An antibody against this face of NifX, a nitrogen fixation protein from a Nitrospinota bacterium, had to solve a mixed chemical problem. Leucine, proline and tryptophan offered nonpolar surface to cover, but around them lay charges of both signs, which are costly to strip of water without a partner. All structures and all gains or losses in binding here came from computation, not experiment.

Target: MRVAFATKDGVSVNDHFGWARDFLLYDVSADGTSKAGKITFDGGELDERGNDDKLSGKIDALAGCHIVYSEAIGGSAAARLTNRKILPMVARDERSITGILDMVKTALSGPTPPWLRKITQTSDPSRFDRFDEEDGD

Starting antibody Fv: VH: EVQLQQSGPELEKPGASVKISCKASGYIFIFGDMNWVKQSNGKSLEWIGNIYPEDGETSYNQKFKGRATLTVDKSSSTAYMQLKSLTSEDSAVYYCARTSPLGPQFGYWGQGTTLTVSS VL: DIQMTQSPASLSASVGETVTITCRASKNIKKHVAWYQQKQGKSPQLLVYNADKLTEGVPSRFSGSGSGTQFSLKINSLQPEDFGSYYCQHLDSDYITFGGGTKLEIK

Structure prediction before any mutation:
Amino acid sequence: MRVAFATKDGVSVNDHFGWARDFLLYDVSADGTSKAGKITFDGGELDERGNDDKLSGKIDALAGCHIVYSEAIGGSAAARLTNRKILPMVARDERSITGILDMVKTALSGPTPPWLRKITQTSDPSRFDRFDEEDGD
Amino acid sequence: EVQLQQSGPELEKPGASVKISCKASGYIFIFGDMNWVKQSNGKSLEWIGNIYPEDGETSYNQKFKGRATLTVDKSSSTAYMQLKSLTSEDSAVYYCARTSPLGPQFGYWGQGTTLTVSS
Amino acid sequence: DIQMTQSPASLSASVGETVTITCRASKNIKKHVAWYQQKQGKSPQLLVYNADKLTEGVPSRFSGSGSGTQFSLKINSLQPEDFGSYYCQHLDSDYITFGGGTKLEIK
């Protein structure tokens, strides 16, 4: 699975989804975690009003992720992520990226979350080599 | 914040049907199963069944299979439990409970709906 | 089906005491146990998952332990607000079972 983290410092989840310029991406399985990359957005310093075009671009760029962690997220952005079957999570007690990765790895080692089982059961390994979300929606 | 708001108390006669609703507020309705639990005499907890909101797939406790029907309306983020052929033994508090996003535990519970079945 | 045998059925204790509630599974379920607290007139609330992980906001005086078939919920330094009922649950995606419950009464 792929998890994205809204971060200002690469260590903690400390940025609001709507204003975040940087997202760190990790691939996580029961066997371990690996860094998958970084996504950077221009104009991440926008005012509170946001821009639908820029939010849409951010959501589109995150389409390969299953989970997105941020310090906070607005209802509209959360609903749009949900429509793409991307789980929007708010970091609360555990805010470090490594701590959250350990939590996700632990969850994948136990009984699979029902929604994740449904998504991964329809997944074909070659499916990540193409834009399957057009077909899966 | 995830909240589950259930419909109000129900008073029914034996042989009737009842439909209880559970509205999930917030964006995470599809990131878990919705479960229904019966609590009898303020103590015993019994799992009735669950439904996965995205595809409507259901599983039922054999005790309730054929009498309980679970459905969802994705557009309103609302789950429903219908119970048919009511008897006085169906008098109980009914809860909806949603699994946590990262596990099968019931992370979120509705406030409960009291059903009274009496002649 | 996996049966969850919870004991004791009821327990009386004073504020400041330490209490332990146990739950036994009819077969090895690894750490796949959750614990719930239900205060009088309220819905159940998750305390512990995966046998020993505290839910956000749960006081550290609560702790879960166990693996395989034997599980425990411990409450250190019991407080008046801990009065109520406690339930264990087997965490399985195919079928859900609860323990019979423990009613905790404050002396």

Numbering ran sequentially along each chain, not by an antibody scheme. Antibody residues are marked heavy-chain or light-chain, and the residues they touched belong to NifX. Each candidate was built on the incumbent, the best design so far, and only a superior one passed its edits on.

The first candidate combined heavy-chain Ile30→Tyr and Pro104→Asp with light-chain His32→Met and Glu56→Tyr. Ile30 had rested on Thr82, Pro104 and His32 on Pro111, and Glu56 against the like-charged Asp93. It was far inferior by the score, with no reliable pose. A carboxylate may have suited the nonpolar Pro111 poorly, though any edit could have been responsible.

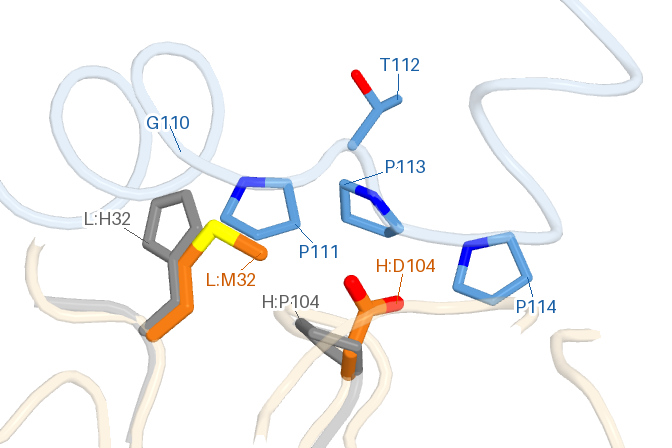
Light-chain His32→Met and heavy-chain Pro104→Asp are overlaid on the earlier pose near Pro111, with old side chains gray, new ones orange and target residues blue. Only one of the repeated predictions is pictured each time, with dashes for its possible hydrogen bonds; only those that persist from model to model count as bonds in the text.

Next came heavy-chain Phe31→Tyr, Asp55→Ser and Thr99→Val with light-chain Glu56→Ser. Phe31 had nestled among Thr82, Lys85, Ile86, Leu87, Pro88 and Trp115, Asp55 had paired with Lys118, Glu56 had adjoined Asp93, and Thr99 had no steady partner. The modelled interface deteriorated sharply, leaving the placement uncertain. Burying a hydroxyl and removing a salt bridge were both plausible costs.

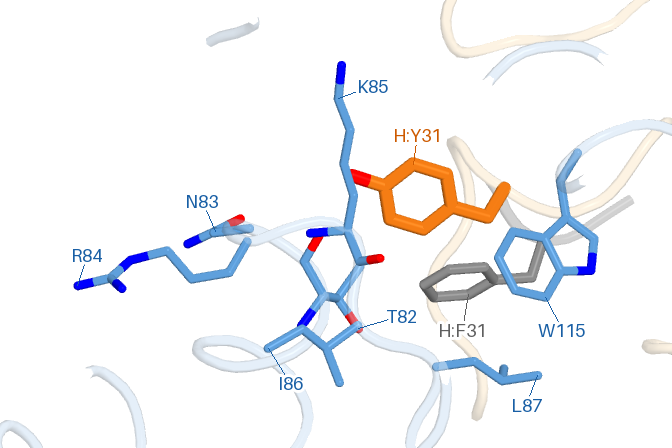
Heavy-chain Phe31→Tyr is overlaid on the earlier pose among Thr82, Leu87 and Trp115.

Heavy-chain Asp33→Asn, Thr99→Ser and Pro101→Leu were tried with light-chain Val33→Leu. Asp33 had touched Pro114, while Pro101 had met Leu87 and made a backbone hydrogen bond to Trp115; the others lacked stable contacts. The score rated this candidate inferior. Asn33 kept Pro114, and Leu101 kept its hydrogen bond but moved to Met89. The pose shifted, costing heavy-chain Tyr27 its hydrogen bond to Thr82 and Phe31 its Lys85 contact, which may explain the decline.

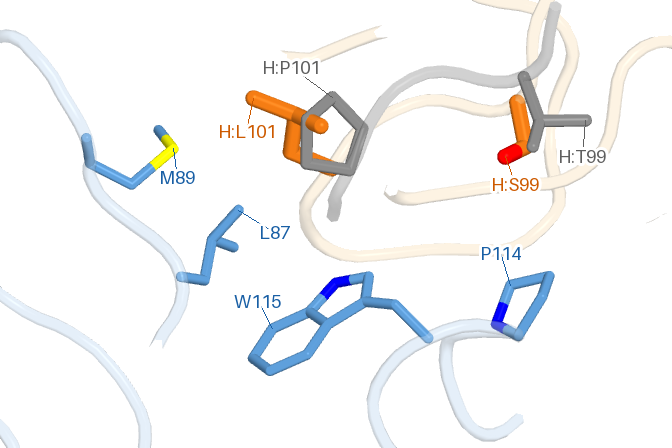
Heavy-chain Pro101→Leu and Thr99→Ser appear with Leu87, Met89, Pro114 and Trp115.

Another candidate paired heavy-chain Pro101→Leu, beside Leu87, with Gly32→Ile, where glycine had grazed Trp115. It proved far inferior by the score and could not be placed with confidence. Glycine's position may have had no room for a branched side chain.

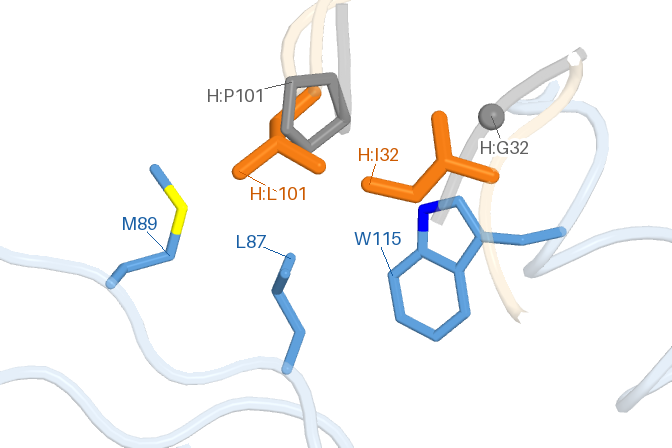
Heavy-chain Pro101→Leu and Gly32→Ile are overlaid on the earlier pose near Leu87 and Trp115.

Heavy-chain Tyr52→Phe, Asp55→Ser and Leu102→Tyr accompanied light-chain Ser93→Val. Tyr52 had lain against Trp115 and Lys118, Asp55's partner. Leu102 had skimmed Ile67, Tyr69, Val104, Ala107 and Pro113, and Ser93 had brushed Arg117. A steep deterioration of the modelled interface followed, with no dependable pose. The Lys118 pairing was again a suspect, as was crowding by Tyr102.

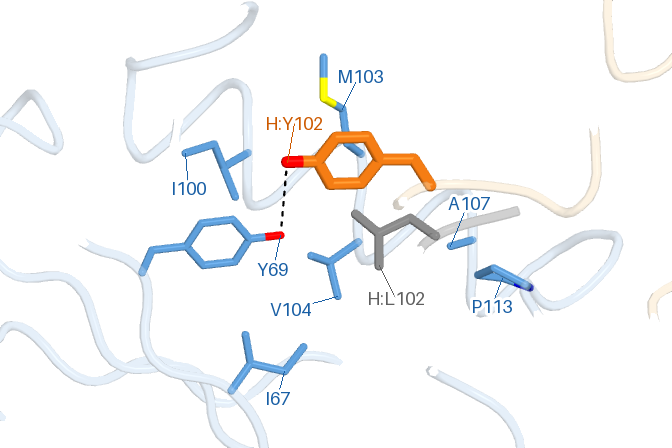
Heavy-chain Leu102→Tyr is shown with Ile67, Tyr69, Val104 and Ala107.

Heavy-chain Tyr52→Leu and Glu54→Gln joined light-chain Glu56→Asp and Leu91→Tyr. The old residues had, respectively, covered Trp115 and Lys118, salt-bridged Lys85, adjoined Asp93 and grazed Pro111. By the score, the result was far inferior. Leu52 added Pro114 and Tyr91 settled on Pro111, but Gln54 scarcely reached Lys85 and Asp56 still faced a like charge. The pose moved, and heavy-chain Ile28 displaced Tyr27 from Thr82 and Pro88, so local gains perhaps came at the expense of overall fit.

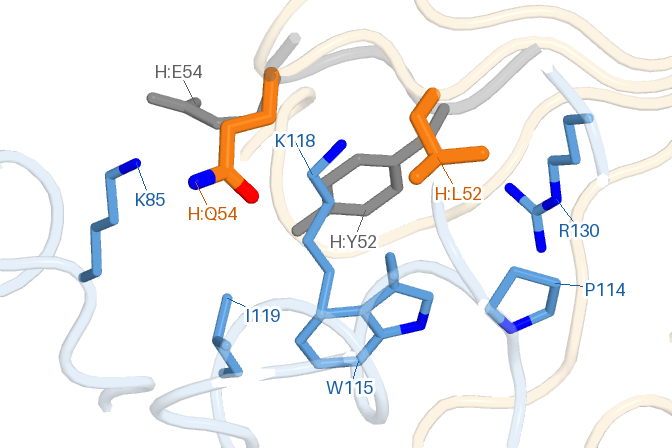
Heavy-chain Tyr52→Leu and Glu54→Gln appear near Lys85, Trp115 and Lys118, with the old binder overlaid on the new pose.

Heavy-chain Gly32→Leu, Tyr52→Asp, Glu54→Gly and Pro101→Leu then altered residues that had met Trp115, Lys118, Lys85 and Leu87. The modelled interface deteriorated greatly, and no trustworthy pose emerged. Bulk at position 32 and a charge replacing the ring against Trp115 were both possible causes.

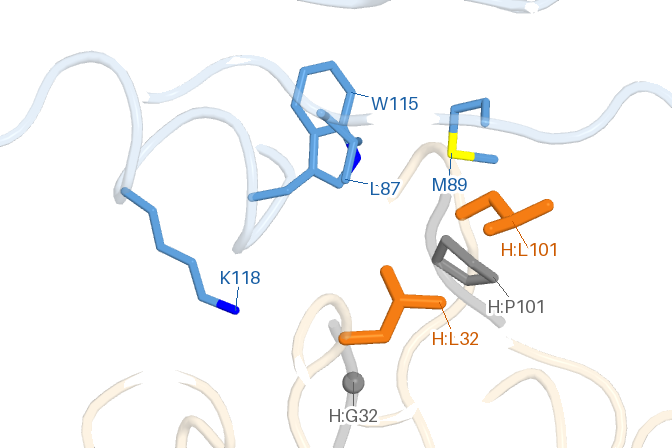
Heavy-chain Pro101→Leu and Gly32→Leu are shown with Leu87, Met89, Trp115 and Lys118.

Heavy-chain Tyr27→Thr came with light-chain His32→Asn, Leu91→Ala and Ser93→Ala. Tyr27 had touched Ala78 and Pro88 and hydrogen-bonded through its backbone to Thr82; His32 had met Pro111, while Leu91 and Ser93 had only brushed Pro111 and Arg117. This candidate scored as inferior. The light-chain contacts persisted, but Thr27 retained only Ala78, suggesting that the smaller residue covered too little.

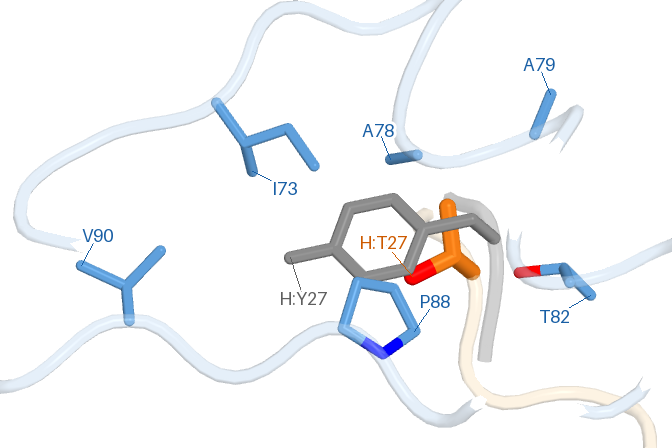
Heavy-chain Tyr27→Thr is shown with Ala78, Thr82 and Pro88.

Heavy-chain Ile30→Thr and Ser100→His changed one residue lying on Thr82 and another with no lasting contact. The score found the pair far inferior, and the pose was unresolved. Lost nonpolar surface or a distorted CDR-H3 loop might have been the cause.

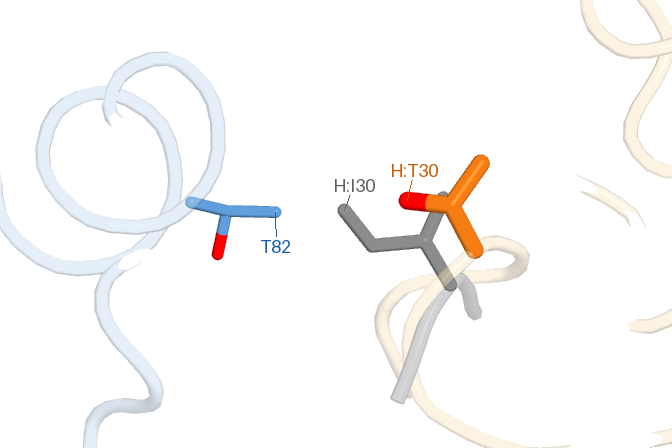
Heavy-chain Ile30→Thr appears beside Thr82.

In light-chain Asp92→Ser and Ser93→Asn, the aspartate had lacked a steady partner and the serine had just reached Arg117. The modelled interface improved, making this the incumbent. Asn93 lay against Pro111 and Arg117 and hydrogen-bonded to Arg117 and the Thr112 backbone, while light-chain Glu56 gained a salt bridge to Arg92. An amide can both donate and accept hydrogen bonds, which probably suited this polar edge, although Ser92, still without contacts, may have helped.

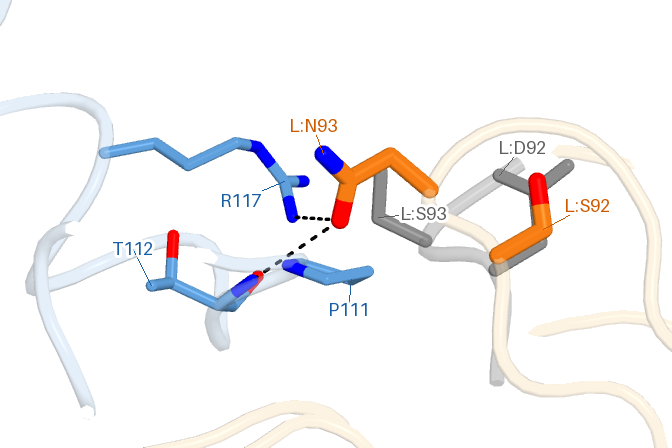
Light-chain Ser93→Asn and Asp92→Ser are shown with Pro111, Thr112 and Arg117.

On that background came heavy-chain Tyr27→Trp, Phe31→Asn and Asp33→Ala with light-chain Asn93→Gln. Tyr27 had touched Ala78 and Thr82, Phe31 the patch around Leu87 and Trp115, Asp33 Pro114, and Asn93 its newly gained partners. Far inferior by the score, the candidate had no convincing pose. Losing the phenyl ring from a largely nonpolar patch seemed the likeliest cost.

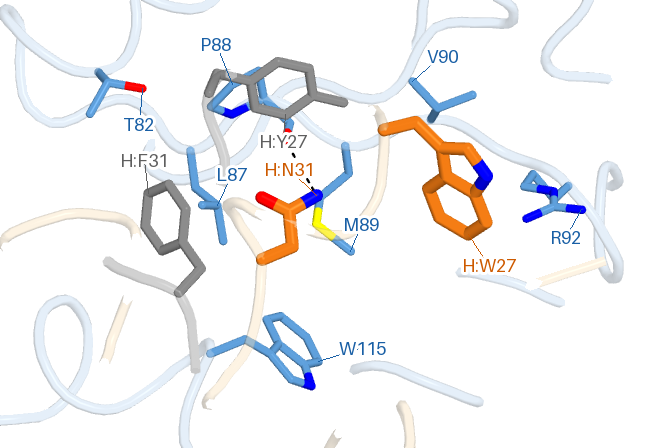
Heavy-chain Phe31→Asn and Tyr27→Trp appear with Thr82, Leu87, Pro88 and Trp115.

Heavy-chain Glu54→Gly and Pro101→Leu were combined with light-chain His32→Tyr and Tyr95→Leu. Glu54 had paired with Lys85, Pro101 had met Leu87 and Trp115, His32 had touched Pro111, and Tyr95 had no regular partner. The modelled interface deteriorated markedly. Tyr32 added Gly110, but Gly54 made no contact, and Leu101 lay on Met89 and Trp115 without the hydrogen bond. The pose shifted, and heavy-chain Phe31 traded Lys85 and Ile86 for Pro88, suggesting a poorer seating.

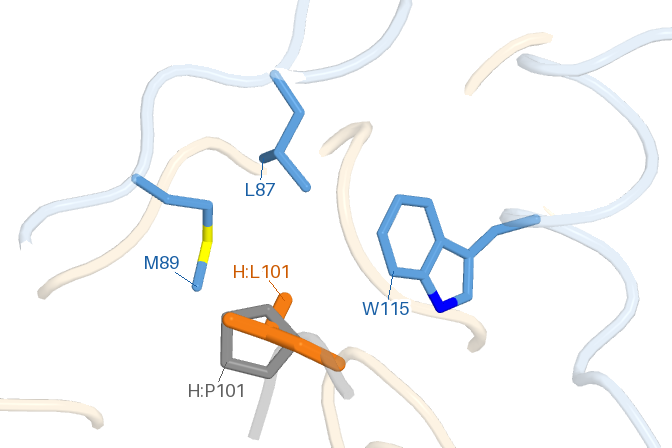
Heavy-chain Pro101→Leu is shown with Leu87, Met89 and Trp115.

Heavy-chain Pro101→Glu, beside Leu87 and Trp115, was paired with light-chain Tyr95→His, at a position without steady contacts. The outcome was far inferior by the score, with the placement in doubt. An unpaired charge probably suited that nonpolar spot poorly, though Tyr95, replaced in both this candidate and the previous one, may have supported the loops.

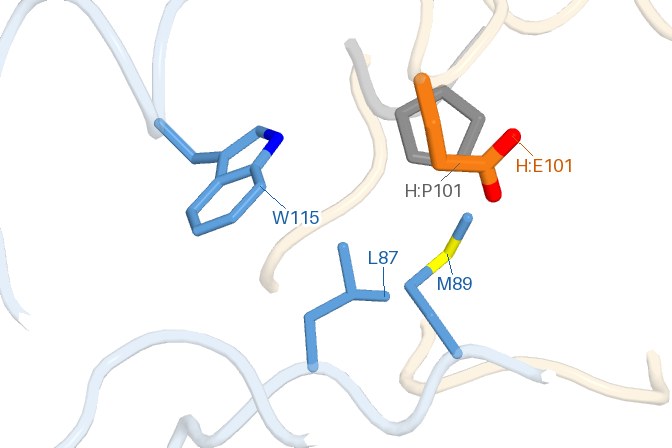
Heavy-chain Pro101→Glu is overlaid on the earlier pose near Leu87, Met89 and Trp115.

Heavy-chain Ile28→Gly, Asp33→Gln, Pro101→Leu and Gly107→Asp followed. Asp33 had touched Pro114 and Pro101 had met Leu87 and Trp115, while the others had no stable contacts. This candidate was superior by the score and became the incumbent. Gln33 kept Pro114, Gly28 grazed Thr82, and Asp107 stayed clear. Leu101 held both Leu87 and the Trp115 hydrogen bond, and heavy-chain Leu102 settled on Ala107. However, heavy-chain Tyr27 lost Ala78, Phe31 lost a backbone bond to Trp115, and the Arg92 salt bridge disappeared. The contacts did not clearly explain the gain, and leucine's value at 101 apparently depended on the accompanying edits.

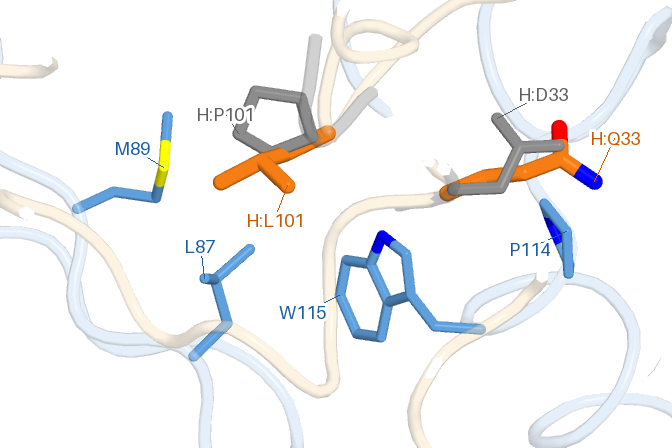
Heavy-chain Pro101→Leu and Asp33→Gln appear with Leu87, Pro114 and Trp115.

Heavy-chain Glu54→Gly was then tried with light-chain His32→Tyr, Asp52→Asn and Thr55→Ala. Glu54 had salt-bridged Lys85 and His32 had rested on Pro111; the other two had no consistent partners. The modelled interface improved, and all these edits entered the incumbent. Tyr32 spanned Gly110 and Pro111, while the other new residues made no steady contact. Aromatic rings stack well on proline, but Tyr32 and Gly54 had also appeared together in a far inferior candidate, so context probably mattered.

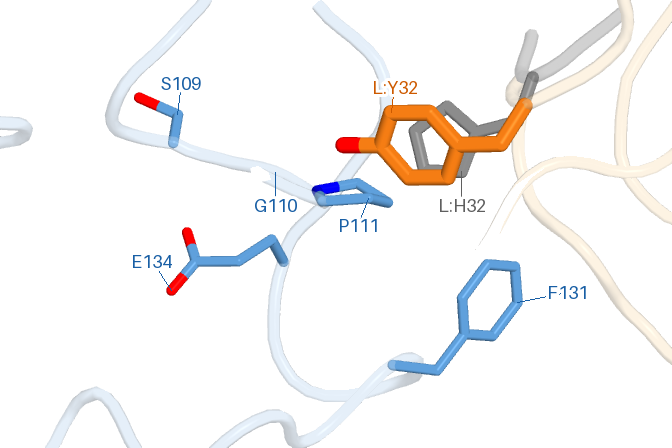
Light-chain His32→Tyr is shown with Gly110 and Pro111.

Heavy-chain Gln33→Tyr, Leu101→Phe and Gly103→Leu came with light-chain His90→Ile. Gln33 had met Pro114, Leu101 had met Leu87 and Trp115, Gly103 had grazed Pro113, and His90 had no steady partner. The score judged it inferior. Tyr33 added Trp115 and Lys118, and Phe101 added Met89, but heavy-chain Tyr52 lost Pro114, Leu102 exchanged Ala107 for Met103, and light-chain Glu56 left Arg92. The larger side chains may have displaced their neighbours.

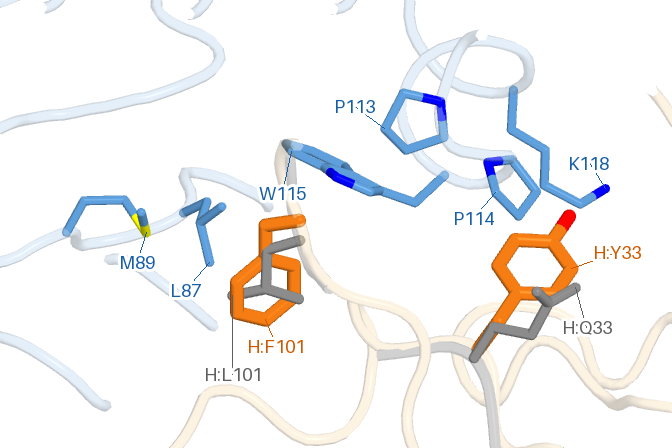
Heavy-chain Leu101→Phe and Gln33→Tyr appear with Leu87, Met89, Pro114, Trp115 and Lys118.

The best design overall carried heavy-chain Gly28, Gln33, Gly54, Leu101 and Asp107 with light-chain Tyr32, Asn52, Ala55, Ser92 and Asn93. It was far superior to the start by the score, and its interface was predicted with confidence.

Its sequence: VH: EVQLQQSGPELEKPGASVKISCKASGYGFIFGQMNWVKQSNGKSLEWIGNIYPGDGETSYNQKFKGRATLTVDKSSSTAYMQLKSLTSEDSAVYYCARTSLLGPQFDYWGQGTTLTVSS VL: DIQMTQSPASLSASVGETVTITCRASKNIKKYVAWYQQKQGKSPQLLVYNANKLAEGVPSRFSGSGSGTQFSLKINSLQPEDFGSYYCQHLSNDYITFGGGTKLEIK

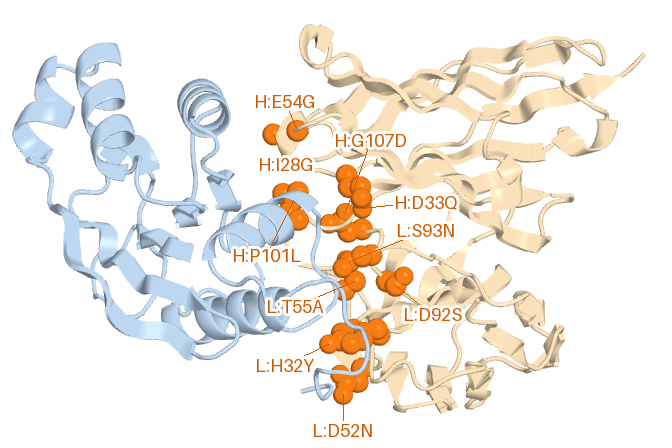
The final complex is shown with NifX pale blue, the antibody pale orange and the changed side chains as orange spheres.

The predictions favored a nonpolar centre, with heavy-chain Phe31 and Leu101 against Leu87 and Trp115, Ile30 on Thr82, and Leu102 on Ala107. The target's prolines were covered by heavy-chain Tyr52 and Gln33 at Pro114, and by heavy-chain Pro104 and light-chain Tyr32 at Pro111. Around the edge, the favored design had acidic heavy-chain Asp55 and Glu57 for Lys118, an amide at light-chain 93 for the Thr112 backbone, and light-chain Lys30 against the acidic Asp132, Glu134 and Asp135. It managed without a salt bridge to Lys85, and tolerated light-chain Glu56 and Asp94 near the like-charged Asp93 and Asp129.

Since edits always came in groups, the warnings were tentative. The predictions disfavored designs with polar groups at heavy-chain 31, bulk at 32, acids at 52, 101 or 104, or the loss of Asp55. Extra contacts did not pay when the pose shifted or neighbours lost their partners.